User: What surface does the binder cover on this target, a YbgC/YbaW family acyl-CoA thioester hydrolase from Eubacteriales?

Target: MELKAYLHKVQYYETDQMGIVHHSNYIRWFEEARVDYMEQIGADYSIMEQEGYISPVVSINCNYKTVTKFGEYVYIITKLEHFSNAKFSIVYTIVDAATEQVKAIGESKHCFINKDGKIISLKKENKKYFELFSDSIGKETKILLDE

Starting minibinder: QNWSVSIFVDFDEDDTLRDLLDKFVEEAEKFLDEREDSPNYPQIEQIVKFIIEMVKDLVEIFEEDQ

A model of the two together, with the target as the first chain:
């Protein structure tokens, strides 16, 4: 299965008076790309939430390389770096869509929480999601042209 | 620009969602304290406060739905 990198068009409201993106928006773009990744592998975040599972951020880092400006598009290249029973990590690379210049690189780590607020093992609690994440370990999204 | 934000929580299987939130906020505030003299502190502070609010919002929504 070919996973597509997430494409984001910079919005005016994301920028300051000089048209430079507020850097907190890179964290929002990580979240968008993560949710999109989960949808692509069949583990749609909203459906998992309705079933009583959430995956909060427990660790995050972002290394800022270059600014992004209004009028630009970015791809967020996303990879499921690690998954074990109760936790996973996602790595992100934000690139300029036209030049592929790196804007930022980051990682987030998550755990699975049930409706009782307890950390759970997907292997024990939900075989379907355990298999979806397991089968996706190491899969990175790619910039794909629509054809 | 070569600067970063990094918040890392070390947790175990006995931690609850509330425990994770408390640890996350503590580590985020520690990171801010360590960076208060950085020339990039205004951006770092903005980002870290955003991340804290994002995590708090998730916990509040989840607890209200129970």
């Amino acid at each position: 299965m070919e996973l597509k990198a997430y494409l984001h068009k910079v919005q005016y409201y994301e920028t300051d008076q000089m048209g430079i993106v507020h850097h907190s928006n890179y964290i929002r773009w990580f979240e968008e790309a993560r949710v999109d990744y989960m949808e692509q592998i069949g583990a749609d975040y909203s459906i998992m939430e309705q079933e009583g599972y959430i995956s909060p951020v427990v660790s995050i880092n972002c290394n800022y390389k270059t600014v992004t400006k209004f009028g630009e598009y970015v791809y967020i290249i996303t990879k499921l770096e690690h998954f074990s029973n109760a936790k996973f990590s996602i790595v992100y690379t934000i690139v300029d869509a036209a030049t592929e210049q790196v804007k930022a690189i980051g990682e987030s780590k998550h755990c699975f929480i049930n409706k009782d607020g307890k950390i759970i093992s997907l292997k024990k609690e939900n075989k379907k999601y355990f298999e979806l994440f397991s089968d996706s370990i190491g899969k990175e999204t790619k910039i794909l042209l629509d054809e | 620009q070569n600067w970063s934000v990094s918040i890392f929580v070390d947790f175990d299987e006995d931690d609850t969602l509330r425990d994770l939130l408390d640890k996350f906020v503590e580590e985020a505030e520690k990171f801010l304290d360590e960076r208060e003299d950085s020339p990039n502190y205004p951006q770092i502070e903005q980002i870290v406060k955003f991340i804290i609010e994002m995590v708090k919002d998730l916990v509040e929504i989840f607890e209200e739905d129970q």

Expert: It covers an exposed strand edge, from target Val58 to Tyr64, with the helix carrying Ser24, Ile27 and Arg28 on one side and the loops around Ile54 and Gly117 nearby. The binder pairs its first strand with that edge and brings two helices alongside. All structures and binding effects here are predictions, not measurements. Each design is compared with the parent sequence, the best one up to that point.

User: Is binding to the target diminished in the F50Y variant?

Expert: No, predicted binding is about the same. On the binder's second helix, Tyr50 lies against target Ser24, Ile27 and Arg28 just as Phe50 does, and the added hydroxyl brings no evident benefit. The parent sequence stays.

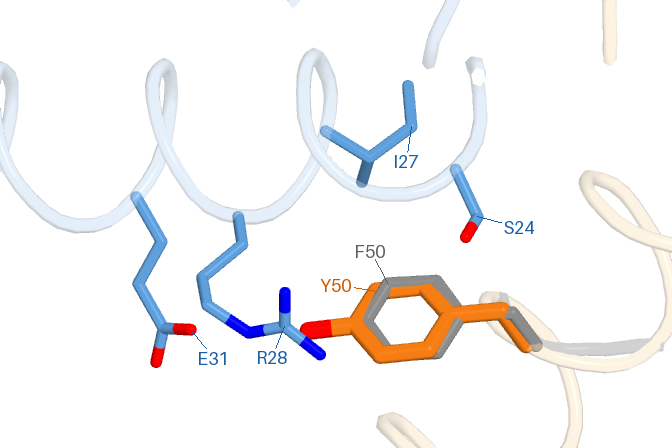
F50Y beside target Ser24, Ile27, Arg28 and Glu31, with the old side chain gray, the new one orange and target residues blue. Here and below, any dashes link polar atoms that lie close in one sampled model; the text counts only contacts that most of the models share.

User: Tell me whether I47L/M54I/F62I improves affinity.

Expert: No, predicted affinity drops sharply. All three sit on the second helix, where Ile47 meets target His23, Ser24 and Tyr64, Met54 meets Ile27, and Phe62 meets Ile54, Asn114 and Lys115. The replacements remain hydrophobic, so shape may be the problem, but the variant has no reliable placement to inspect.

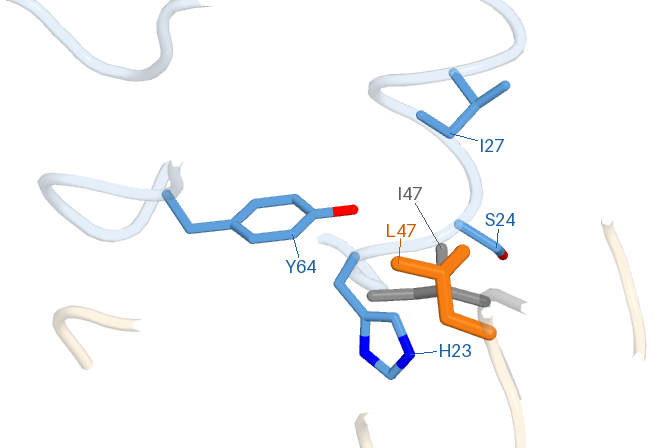
I47L near target His23, Ser24, Ile27 and Tyr64.

User: Does S6L/V9I/I47R strengthen or weaken the complex?

Expert: It weakens the modelled complex greatly, and the binding position becomes uncertain. In the parent's strand, Ser6 only grazes the target, while Val9 hydrogen-bonds to target Val58 and Ser59. Arginine would put a long, charged chain in Ile47's place beside target Tyr64, a plausible but unproven cause.

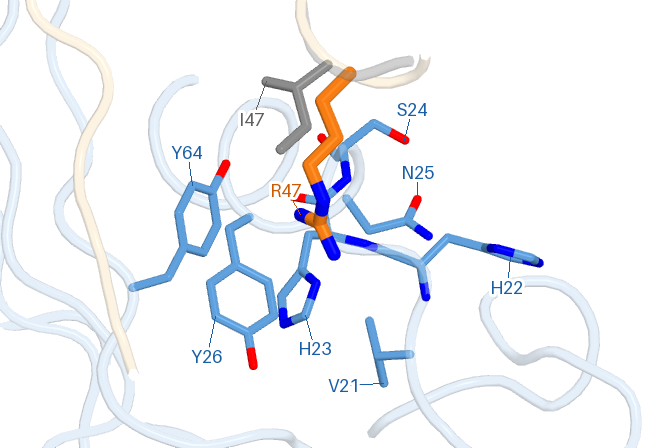
I47R, overlaid on the earlier design's pose, near target His23, Ser24 and Tyr64.

User: Is binding diminished with F8E?

Expert: No, it is predicted to be undiminished, though no better. Phe8, on the binder's strand, hardly reaches the target. Glu8 contacts target Ser59 and forms a salt bridge with Lys109. Exposed charge pairs often gain little because water competes for them, which may apply here. The edit is not kept.

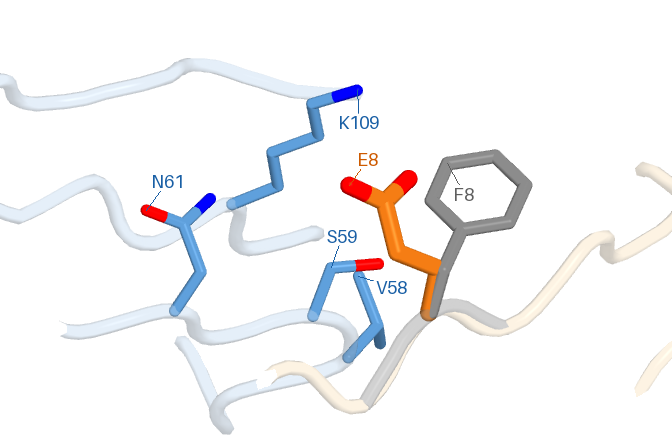
F8E with target Val58, Ser59, Asn61 and Lys109.

User: Does F8E/Q46E/L58F improve affinity?

Expert: Yes, predicted affinity improves, and this becomes the parent sequence. Glu8 again pairs with target Lys109, while position 46 of the second helix remains peripheral, near target His22. Farther along, Phe58 keeps leucine's contact with target Pro56 and also reaches Ile54. That wider hydrophobic coverage is an appealing explanation, since F8E alone is neutral, but no design isolates it.

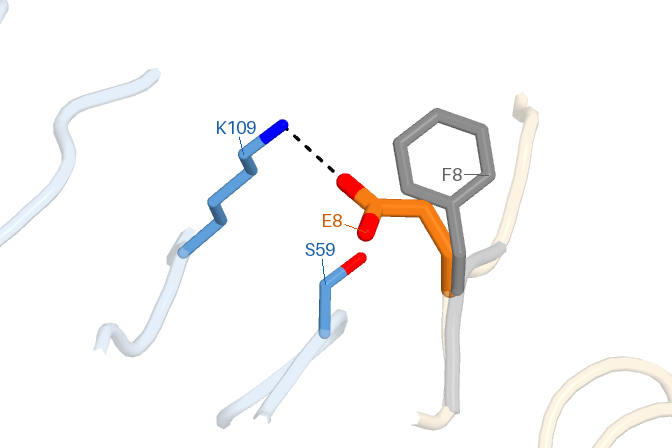
F8E with target Ser59 and Lys109.

User: Does I51E strengthen or weaken the complex?

Expert: It weakens it in the prediction. Binder Ile51 rests against target Ile27 and Ile60. Glu51 keeps only Ile27, and binder Phe50 and Met54 lose their contact with that residue. A carboxylate probably suits this hydrophobic patch poorly.

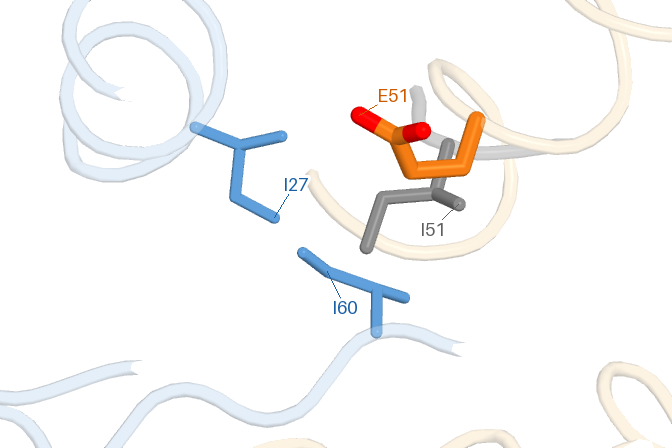
I51E beside target Ile27 and Ile60.

User: Is binding diminished in the I47Y variant?

Expert: Yes, predicted binding is greatly diminished. In this parent, Ile47 touches target His23 and Tyr64. Tyr47 keeps His23 and reaches Ser24 and Ile27, but loses Tyr64. The ring is probably too bulky to sit where isoleucine does.

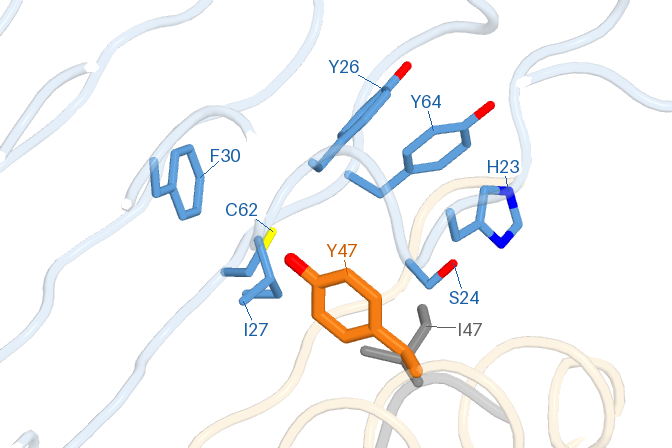
I47Y among target His23, Ser24, Ile27 and Tyr64.

User: Tell me whether F50L/I51Q/F62L improves affinity.

Expert: No, computed affinity falls steeply. Leu50 loses target Ile27, Gln51 only brushes Ile27 and Ile60, and Leu62 keeps Ile54 but lets go of Lys115 and Gly117. Contact thins along the second helix, and the blame may be shared.

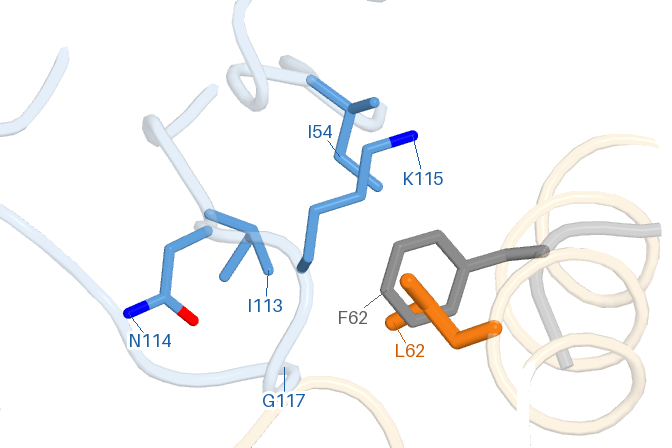
F62L near target Ile54, Lys115 and Gly117.

User: Does E46S/I47N/F58M strengthen or weaken the complex?

Expert: It is expected to weaken it. Ser46 makes no lasting target contact, and Met58 keeps target Pro56 but loses Ile54. Asn47 hydrogen-bonds to target Tyr64 and the backbone of Ser24. These bonds may not repay the cost of removing water from the amide, though the edits cannot be separated.

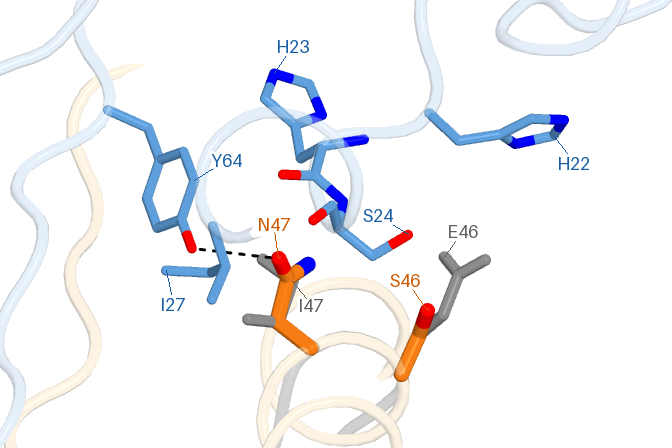
I47N and E46S near target His22, His23, Ser24 and Tyr64.

User: Is binding diminished with V9I/I47A/F62Y?

Expert: No, predicted binding is roughly level, so the parent stays. Ile9 still pairs with target Val58 but loses the bond to Ser59, and Ala47 scarcely reaches Ser24 and Tyr64. Tyr62 keeps target Ile54 and exchanges the Lys115 and Gly117 contacts for a hydrogen bond to Asn114's backbone. Gains and losses may cancel, but a small residue at 47 is tolerated in this company.

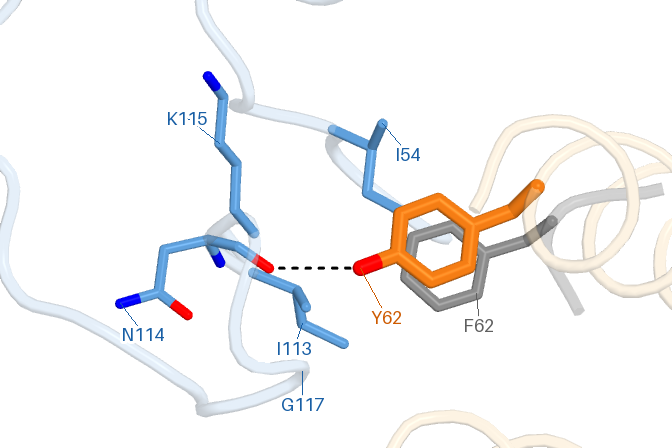
F62Y near target Ile54, Asn114, Lys115 and Gly117.

User: Does N2H/F11I/F50I improve affinity?

Expert: No, predicted affinity drops heavily. Near the binder's N-terminus, His2 touches target Lys65 without Asn2's hydrogen bond. Phe11, in the loop after the strand, spans target Val58, Lys87, Cys111 and Ile119, whereas Ile11 reaches only Val58. Ile50 retains only Arg28. Both isoleucines seem too short to replace the rings, although neither is tested alone.

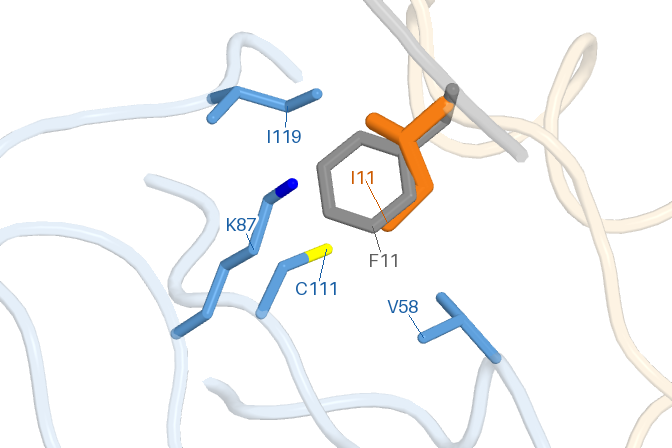
F11I with target Val58, Lys87, Cys111 and Ile119.

User: Does S4N/F50L/I51L strengthen or weaken the complex?

Expert: The predicted complex is weaker. Asn4 on the strand still meets target Asn63, Leu50 meets Ser24, Ile27 and Arg28, and Leu51 meets Ile27 and Ile60. These unchanged partners don't explain the decline, though binder Val9 loses its backbone pairing with target Val58.

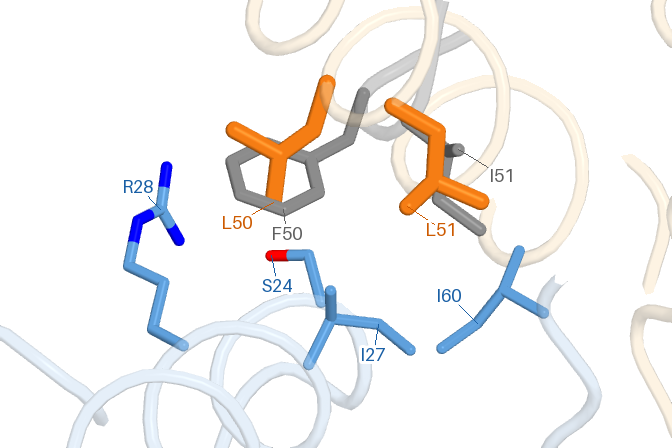
F50L and I51L beside target Ser24, Ile27, Arg28 and Ile60.

User: Is binding diminished in the Q1K/D15E/F50Y variant?

Expert: Yes, the prediction has it diminished. Lys1 gives up Gln1's hydrogen bonds to target His23 and Lys65. Glu15, in a loop, stays marginal near target Gly117, and Tyr50 keeps the usual partners. Since F50Y is neutral in the starting design, suspicion falls more on the other edits.

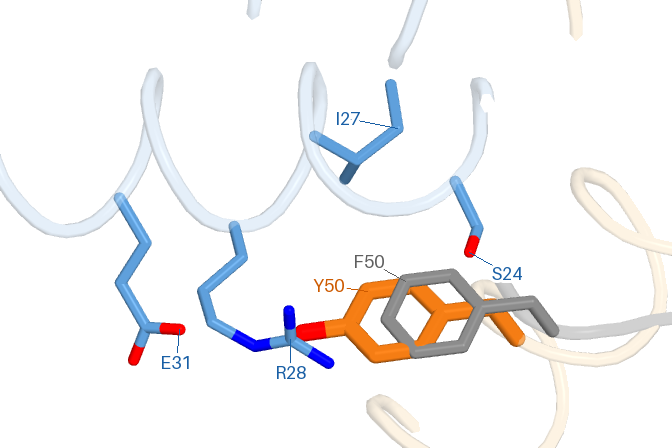
F50Y with target Ser24, Ile27, Arg28 and Glu31.

User: Tell me whether V5S improves affinity.

Expert: No, modelled affinity is much lower. Binder Ser5 keeps the backbone pairing with target Cys62 and even adds a hydrogen bond to Tyr64, so its contacts don't account for the loss. Valine favors strands more than serine does and may help hold this one in shape.

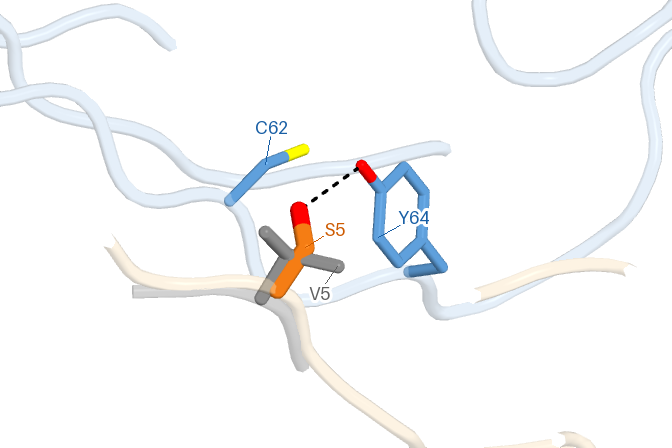
V5S beside target Cys62 and Tyr64.

User: Does F11Y/F24L/F58I strengthen or weaken the complex?

Expert: It weakens the computed complex. Tyr11 loses target Lys87. On the binder's first helix, Phe24 reaches target Val58 and Ile60, but Leu24 makes no sustained contact. Ile58 loses target Pro56 and only skims Ile54. The smaller side chains probably leave hydrophobic surface uncovered, though no edit can be singled out.

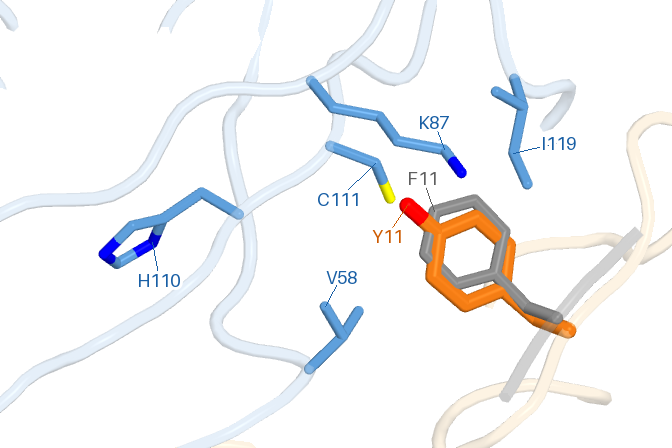
F11Y with target Val58, Lys87, Cys111 and Ile119.

User: Is binding diminished with F50R?

Expert: Yes, by a wide margin in the prediction. Binder Arg50 keeps target Ser24, loses Ile27 and brings its positive charge close to Arg28. Repulsion and lost hydrophobic contact probably both contribute, whereas the tolerated tyrosine is uncharged and keeps the ring.

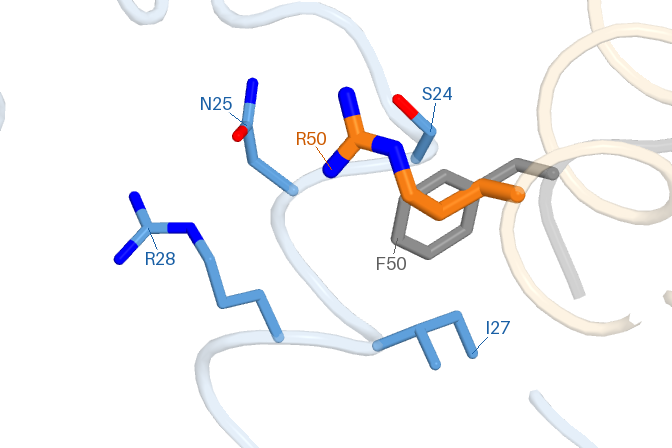
F50R near target Ser24, Ile27 and Arg28.

User: Does Q1T/I7H/F62M improve affinity?

Expert: No, predicted affinity falls sharply, with no dependable bound arrangement. The edits replace Gln1, which bonds to target His23 and Lys65, Ile7, whose backbone pairs with target Ile60, and the Phe62 ring beside target Ile54. A polar histidine mid-strand could be disruptive, but the cause remains unresolved.

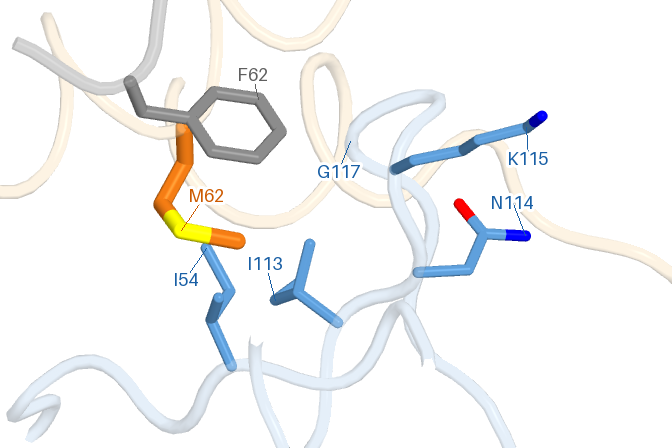
F62M, overlaid on the earlier design's pose, near target Ile54, Lys115 and Gly117.

User: Does E13Y/I47Y/F50Y strengthen or weaken the complex?

Expert: It is predicted to weaken it severely, again without a trustworthy placement. In the parent, loop residue Glu13 only grazes target Ile119, while positions 47 and 50 face the target's helix. I47Y is very damaging alone and F50Y is neutral in the starting design, so Tyr47 is the likeliest cause.

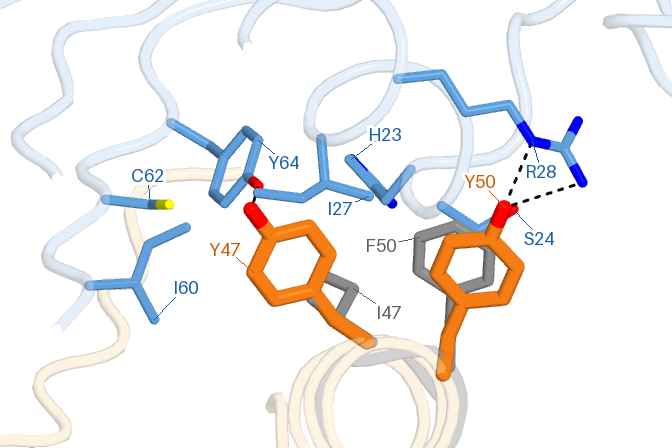
I47Y and F50Y near target His23, Ser24, Ile27, Arg28 and Tyr64.

User: Is binding diminished in the I47V variant?

Expert: No, predicted binding is enhanced, and the edit is carried forward. Binder Val47 keeps target His23 and Tyr64 and adds Ile27. Being a methylene smaller than isoleucine, it may let the helix settle more snugly while staying hydrophobic. That fits both the poor result with tyrosine and the tolerance of the alanine-containing design.

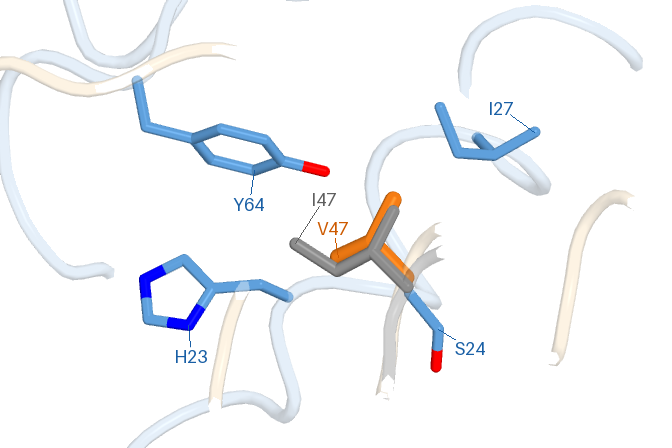
I47V with target His23, Ser24, Ile27 and Tyr64.

User: Which design is best overall?

Expert: The one carrying F8E/Q46E/I47V/L58F. It is predicted to bind better than the starting design, and its interface is modelled with confidence.

Final sequence: QNWSVSIEVDFDEDDTLRDLLDKFVEEAEKFLDEREDSPNYPQIEEVVKFIIEMVKDFVEIFEEDQ

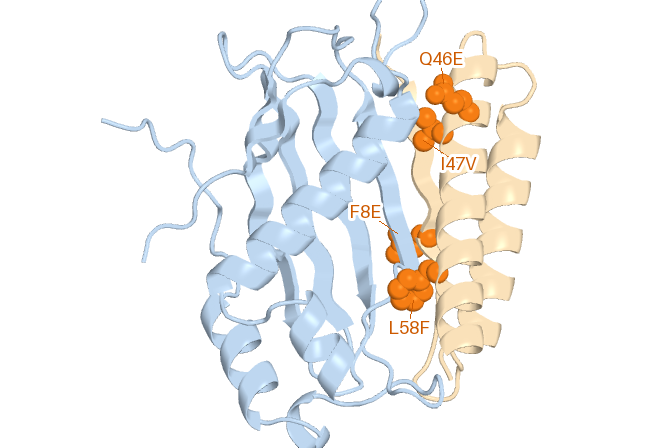
The whole final complex, with the target pale blue, the binder pale orange and side chains that differ from the start as orange spheres.

User: What does this target want from a binder?

Expert: The predictions favor a strand whose positions 3, 5, 7 and 9 pair with the backbone of target Tyr64, Cys62, Ile60 and Val58, with valine rather than serine at 5. Glu8 can pair with target Lys109, though that brings no clear gain alone.

Facing the target's helix, they favor a compact hydrophobic residue at binder position 47, valine being the best tried, an uncharged aromatic ring at 50, and isoleucine at 51 against target Ile27 and Ile60. Elsewhere, the best design uses binder Phe11 and Phe24 around target Val58, and Phe58 and Phe62 around target Ile54, with Leu17 and Leu20 also covering the nearby loops. Support for those rings comes from combined edits and is less certain.

The predictions argue against a bulky ring at 47, a positive charge at 50 beside target Arg28, a negative charge at 51, and shrinking several interface rings at once. An added hydrogen bond is not enough reason to give up a well-fitting hydrophobic side chain.